Nanobody design against a 3'-5' exoribonuclease

The target is a 3'-5' exoribonuclease from Oxalobacteraceae, or possibly one domain of it: MEEKTRMKIFIDTEYTNLHAPGLISIGLVAETGEEAYFEVEYDANECSEFVRAVVVPLLGHEPNAIVQKHSLAALLRTWLEIVRPRRQDITICFDSQTDWDLLIVALNYQVPPWVEPRNVCYEIGDLLYQDFFAREGLPEHHALYDARANAYAFRERIAPIEVIGSERD

The starting nanobody, numbered sequentially rather than by an antibody scheme, is: QVQLVEYGGGSVQAGGYLRLSCVASGSISSFYSMGWYRQAPGKERELVASINSAGRAYYADSVKGRFTISRDNAKNTVYLQMNSLKPEDTAVYYCAATVTRKGEADYWGQGTQVTVSS

Modelled complex:
């Protein structure tokens, strides 16, 4: 029997700014339905105007998600191991390189060998992404809700007949 | 190179109205969102309103019910209708555009002054 499938986990991060991003929160949503969400202490003085207005007001409503920075790597590794099917590798799906970079930092640069990155920004359609928020009545720019939206809106681009015979931009 | 140009700033009396417009040099349909920030003298710049590609808008609490953001993709323009203006609305208003779903502004205009006198 061949092990050939990889389980997808969709992630999103919120961070202080684009120039020198400090992690604020991370959401993880396995395609099988399991979720994790963590908030960590961050420097409010490093936050951009957008982050202060939109991201920060959404924080602190899940007290059990607030964790110490030094504990985050172990919590992430433990959750990844719990959701991992036996002998199956994991693909971490993200729509921005910054999400992956911050996950690596959060894991203290100790990424499990059975985990690989995949940038899926072109596989998440804006219409489905916005449909998720409209249906759920949730705010954008919460790391867990955004990770859920990524999982909901993701569509694999492996349909040669549809690509060849219908549209090309 | 994307360029954003603000129009419509000026001086008005309290209780008056202004309409700001922001014209982009490229198609605004390529942006995830566009919005308006403002900076009053001695204060940090703050997000006032934004609108995404689906037409969903955000408003700062201080302007809800008084300001309305809208977009016209055919004209590559975003508008901010400012009603019931207060002296506290006095600021330089900046247009901003966001390329990705992350929400951070990637492009900024030069700003337009809005002055509301008592």
């Amino acid at each position: 029997m061949e092990e050939k499938t990889r389980m997808k986990i969709f992630i999103d991060t919120e961070y202080t700014n684009l120039h020198a991003p400090g992690l604020i929160s991370i959401g993880l949503v396995a395609e099988t339905g399991e979720e994790a969400y963590f908030e960590v202490e961050y420097d409010a003085n490093e936050c951009s105007e957008f982050v202060r207005a939109v991201v920060v007001p959404l924080l602190g409503h899940e007290p059990n998600a607030i964790v110490q920075k030094h504990s985050l790597a172990a919590l992430l590794r433990t959750w990844l191991e719990i959701v991992r099917p036996r002998r199956q590798d994991i693909t971490i799906c993200f729509d921005s390189q910054t999400d992956w970079d911050l996950l690596i930092v959060a894991l203290n640069y100790q990424v499990p060998p059975w985990v690989e990155p995949r940038n899926v920004c072109y596989e998440i359609g804006d219409l489905l992404y916005q449909d998720f928020f409209a249906r759920e009545g949730l705010p954008e720019h919460h790391a867990l809700y955004d990770a859920r939206a990524n999982a909901y809106a993701f569509r694999e681009r492996i349909a040669p007949i549809e690509v060849i015979g219908s549209e090309r931009d | 190179q994307v360029q954003l140009v603000e129009y419509g700033g000026g001086s008005v009396q309290a209780g008056g109205y202004l309409r700001l417009s922001c014209v982009a040099s490229g198609s605004i349909s390529s942006f995830y969102s566009m919005g308006w920030y403002r900076q009053a003298p001695g204060k940090e710049r703050e997000l006032v309103a934004s609108i995404n590609s689906a037409g969903r808008a955000y408003y700062a609490d201080s302007v809800k019910g008084r300001f309305t953001i809208s977009r016209d993709n055919a004209k590559n323009t975003v508008y901010l209708q400012m009603n019931s203006l207060k002296p506290e609305d006095t600021a330089v208003y900046y247009c901003a555009a966001t390329v990705t779903r992350k929400g951070e502004a990637d492009y900024w205009g030069q700003g337009t002054q809005v002055t509301v006198s008592s």

Every structure and binding effect here is a computed estimate, and none has been measured.

1. We begin with R56->Y and Y58->V in the binder's CDR2, and K102->H in CDR3. The complex with this candidate is predicted to hold less tightly than with the starting design, which remains the current lead. K102 forms salt bridges with the target's D12 and D99, hydrogen-bonds to the T13 backbone and lies against Y15. Histidine, shorter and mostly neutral, only grazes that area. Tyrosine at 56 gives up a salt bridge to the target's E140 and a hydrogen bond to Q130 for contact with A134, while valine at 58 loses touch with the target's A53 and V54. Any of these losses could contribute.

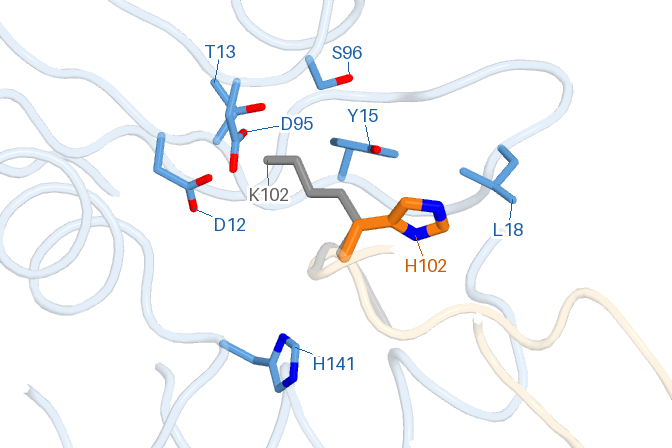
K102->H near the target's D12, T13 and Y15, with the old side chain in gray, the new one in orange and target residues in blue. Here and below, any dashes link polar atoms that lie close in one sampled model; a bond that most other predictions lack is treated as absent in the text.

2. Take Y32->D in CDR1, with K102->P and G103->A in CDR3. These make predicted binding much weaker than the current lead's. The candidate has no reliable placement, so we must reason from the old contacts. Y32 rests against the target's D126, Y129 and E140, and hydrogen-bonds to Q130 and E140. Aspartate would bring negative charge to an already acidic patch. Proline removes the charge at 102 and, along with the loss of glycine next door, may constrain the loop.

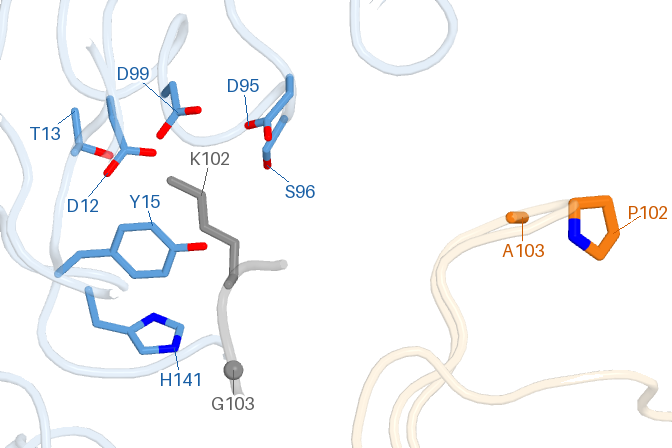
K102->P and G103->A, laid onto the earlier pose, near the target's D12, T13 and D99.

3. Now consider R56->W and R101->K. Under these replacements, expected affinity drops sharply, and the binder's position becomes uncertain. R101, in CDR3, forms salt bridges with the target's D95 and D126 and lies along I124 and Y129. Lysine keeps the charge but lacks arginine's broad, flat hydrogen-bonding tip. That may matter, although tryptophan also removes the positive charge facing the target's E140.

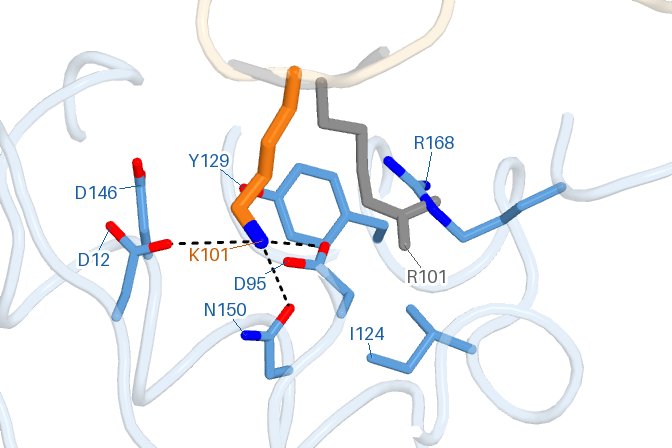
R101->K near the target's D95, I124 and Y129.

4. This candidate carries R56->Q and G103->D. Its modelled complex is far weaker than the current lead's, with no dependable binding arrangement. Glutamine can hydrogen-bond, but cannot reproduce R56's salt bridge to the target's E140. G103 just brushes the target's F50 and H141. Aspartate there adds bulk and negative charge beside K102, which could disturb that lysine's approach to its acidic partners.

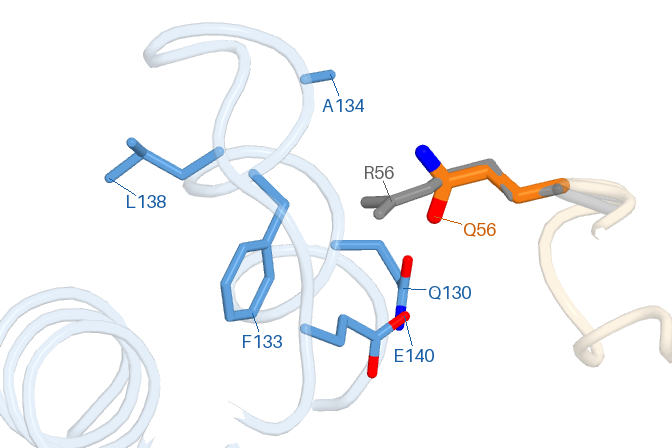
R56->Q, laid onto the earlier pose, near the target's Q130, F133 and E140.

5. Here we have S30->R in CDR1, A57->T in CDR2 and V99->S in CDR3. Together they make predicted binding stronger, and this candidate becomes the current lead. None of these positions touches the target consistently, before or after. Elsewhere, the binder's R101 gains a hydrogen bond to the backbone of the target's C121. Perhaps the loops settle differently, but the contacts do not tell us which replacement helps.

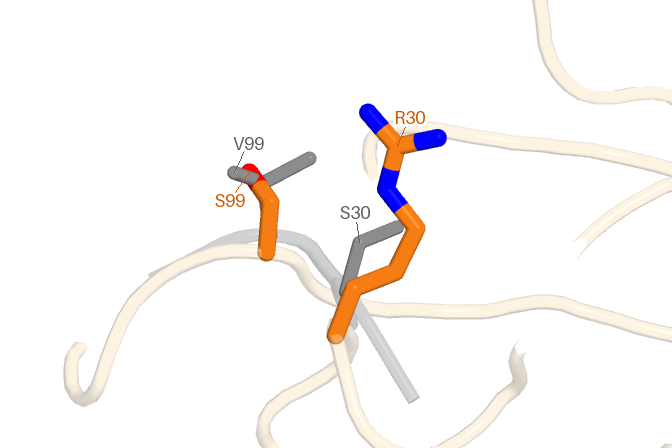
S30->R and V99->S, with no target residue close enough to be drawn.

6. We turn to Y32->F, R56->K and R101->Y. With these, computed affinity falls far below the current lead's, and no trustworthy complex emerges. Phenylalanine lacks the hydroxyl with which Y32 can bond to the target's Q130 and E140. Lysine preserves the charge at 56, though with less reach. Tyrosine at 101 cannot form salt bridges with the target's D95 and D126, which is plausibly the most disruptive change.

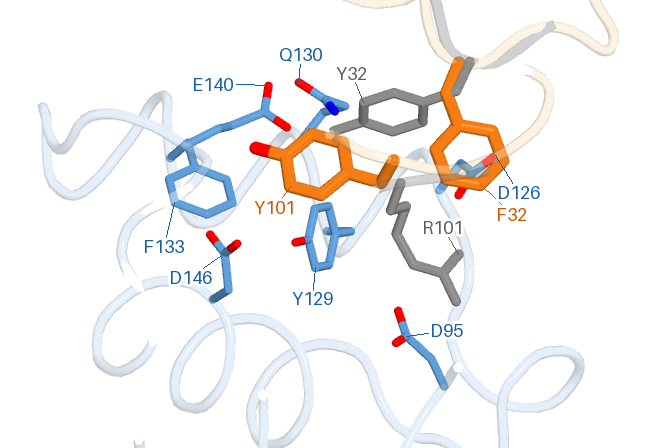
R101->Y and Y32->F, laid onto the earlier pose, near the target's D95, D126, Y129 and E140.

7. The replacements here are A54->T in CDR2, R101->G and G103->Q. This variant is predicted to bind much less tightly than the current lead, and its location on the target is unresolved. Glycine deletes R101's side chain, and with it the charge pairing and the contact with the target's I124 and Y129. Meanwhile, larger residues must fit at 54, against the target's Q130, and at 103. Lost contacts and crowding are both possible causes.

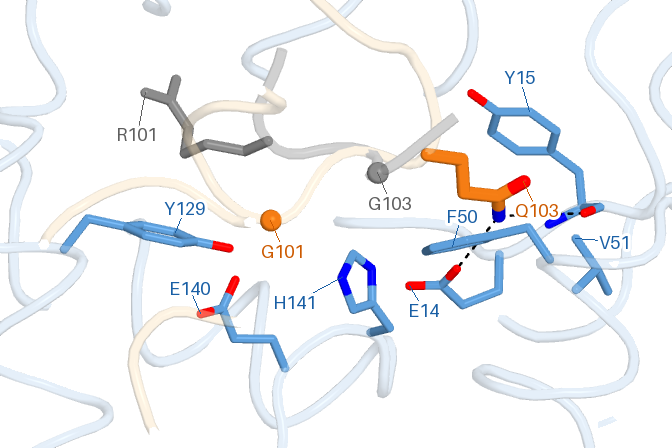
R101->G and G103->Q near the target's Y15, F50, Y129 and H141.

8. Consider Y32->F with A54->G. The pair strengthens predicted binding, and is carried forward in the current lead. F32 keeps contact with the target's D126 but loses the hydrogen bonds to Q130 and E140, and G54 only skims Q130. Around them, the binder's S53 gains a hydrogen bond to D126, and R56 now leans on the target's F133. R101 loses its links to D126 and the C121 backbone, and the binder's E104 leaves the target's F50. Glycine may let CDR2 sit more comfortably, but this mixed exchange does not clearly explain the gain. It does show that F32 can be tolerated, so it is unlikely to explain candidate 6 by itself.

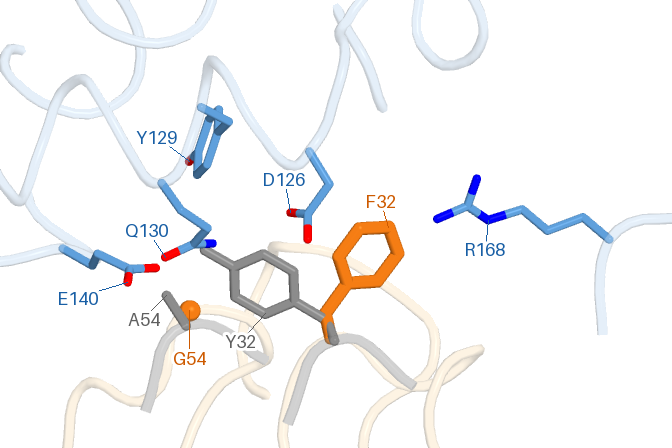
Y32->F and A54->G near the target's D126, Q130 and E140.

9. Now take R56->W, G103->A and E104->S. Under this combination, predicted affinity moves steeply downward from the current lead, leaving no convincing placement. At this stage R56 touches the target's F133 and hydrogen-bonds to the L138 backbone, an arrangement a rigid tryptophan may not match. E104, in CDR3, contacts the target's L18 and hydrogen-bonds to S48, but also sits near the like-charged E49. Serine would ease that repulsion, yet may be too short to keep the contacts.

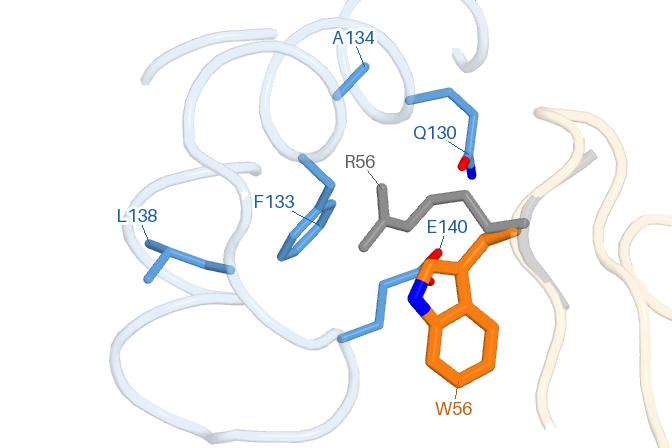
R56->W, laid onto the earlier pose, near the target's F133, L138 and E140.

10. This candidate combines F32->D, R56->Y and E104->F. Its complex is expected to be much looser than the current lead's, and cannot be modelled with confidence. Aspartate at 32 replaces a ring touching the target's D126 with a charge likely to repel it. Tyrosine might suit the target's F133, and phenylalanine its L18, but phenylalanine's side chain cannot hydrogen-bond to S48. Adding aromatic rings is evidently not enough in this combination.

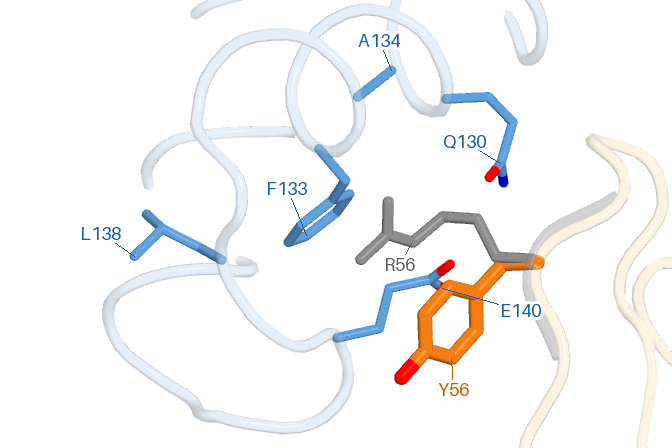
R56->Y, laid onto the earlier pose, near the target's F133, A134 and L138.

11. We come to R101->M and E104->Y. They make computed binding far weaker than the current lead's, with no settled orientation. Methionine could mimic the nonpolar stem of R101 along the target's I124 and Y129, but offers neither the salt bridge to D95 nor the side-chain hydrogen bonding. Tyrosine at 104 may also be too bulky beside the target's L18 and S48.

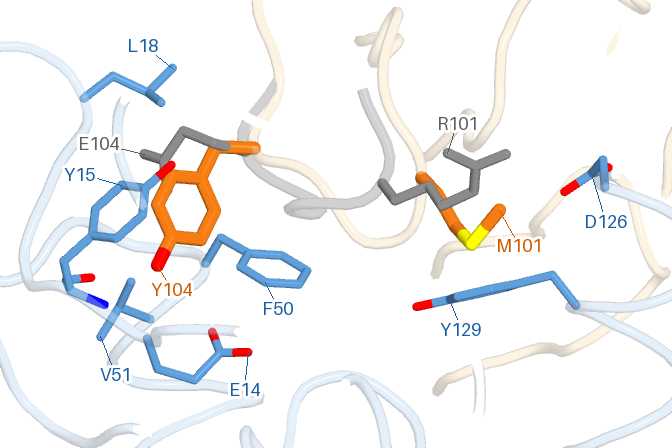
R101->M and E104->Y, laid onto the earlier pose, near the target's L18, F50 and Y129.

12. Here the replacements are N52->S and G54->Y in CDR2, with G103->A. Modelled affinity sinks well below the current lead's, and the interface is no longer well defined. N52 hydrogen-bonds to the target's Q130 and E140, which the shorter serine may not reach. Both glycines lie right at the target's surface, so added side chains could crowd it or change the loop shapes.

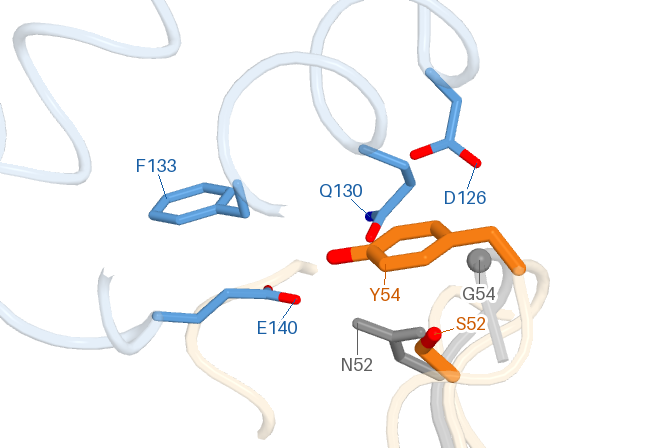
G54->Y and N52->S, laid onto the earlier pose, near the target's D126, Q130 and E140.

13. Take G54->E and R101->E. This variant is predicted to bind far less tightly than the current lead, and yields no credible arrangement. Glutamate at 101 reverses the charge facing the target's D95. Glutamate at 54 adds another negative charge by the target's Q130, in a region that also holds D126 and E140. Repulsion is the natural inference.

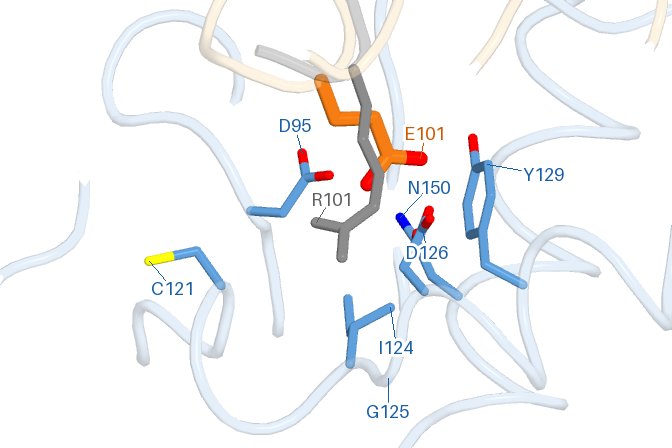
R101->E, laid onto the earlier pose, near the target's D95, I124, D126 and Y129.

14. Now consider R30->S and F32->Y, both returns to the starting residues, with T98->S in CDR3. They make predicted binding stronger, and this candidate becomes the current lead. Y32 recovers its hydrogen bonds to the target's Q130 and E140. S30 lightly brushes the target's I164 and G165, while position 98 stays out of steady contact. R101 regains its bond to the target's C121 backbone, and K102 adds a backbone hydrogen bond with the target's H141. The restored hydroxyl is an appealing explanation, but position 32 has been part of a gain in both directions, always alongside other changes.

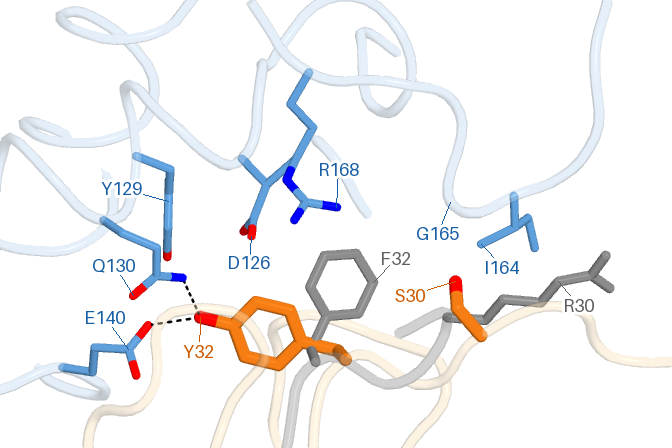
F32->Y and R30->S near the target's Q130, E140, I164 and G165.

15. This candidate carries N52->L, Y58->V and K102->I. Under these replacements, expected affinity falls a long way, no reliable complex appears, and the current lead stands. Leucine cannot make N52's hydrogen bonds to the target's Q130 and E140. Valine is probably too small to cover the target's A53 and V54, as in candidate 1. Isoleucine would leave the target's D12 and D99 without their positive partner.

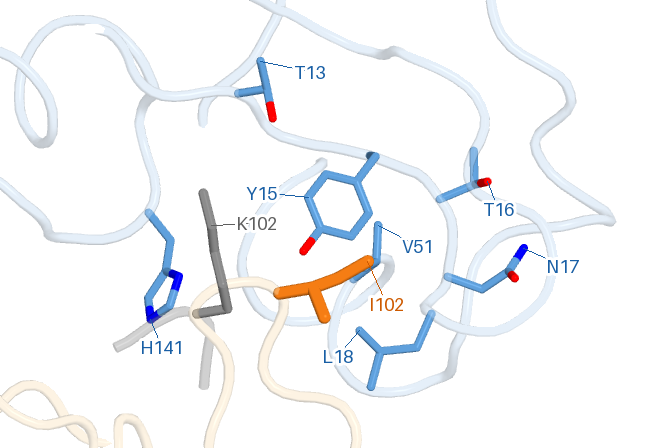
K102->I near the target's T13, Y15 and H141.

The best design overall is candidate 14, which is predicted to bind far better than the start and has a confidently modelled interface. It differs from the start by A54->G, A57->T, T98->S and V99->S. Its sequence is: QVQLVEYGGGSVQAGGYLRLSCVASGSISSFYSMGWYRQAPGKERELVASINSGGRTYYADSVKGRFTISRDNAKNTVYLQMNSLKPEDTAVYYCAASSTRKGEADYWGQGTQVTVSS

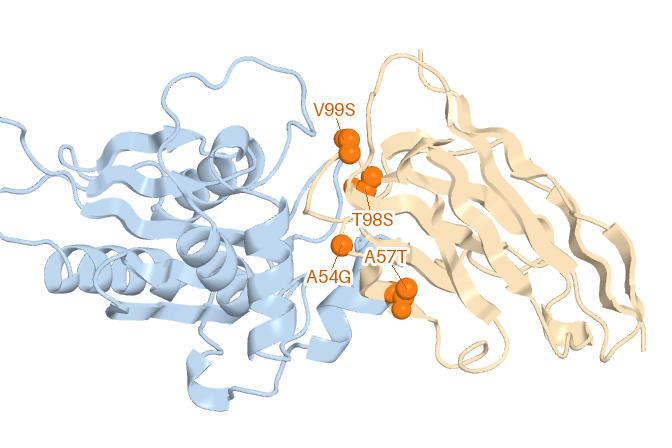
The whole final complex, with the target in pale blue, the binder in pale orange and side chains that differ from the start as orange spheres.

So what does this target want? The predictions favor long, positive side chains at the tip of CDR3: R101 for the target's D95, I124 and Y129, and K102 for its D12, D99 and T13 backbone. Beside them, they favor glycine at 103, and E104 against the target's L18 and S48. Every candidate altering one of these positions fares worse, though none tests a replacement alone.

In CDR1 and CDR2, the predictions favor an aromatic ring at 32 and hydrogen bonding from Y32, N52 and S53 to the patch formed by the target's D126, Q130 and E140. Position 54 does best small, while R56 lies against the target's F133 and Y58 covers its A53 and V54. The binder's framework, left unchanged throughout, also contributes: Y37 and R45 meet the target's E49, E44 pairs with its R52, and L47 touches its A53.

The modelled outcomes argue against negative charge near the acidic patches, bulk at 54 or 103, and trading the charged or hydrogen-bonding anchors for nonpolar groups. They favor keeping those anchors and making modest changes in the loop positions around them.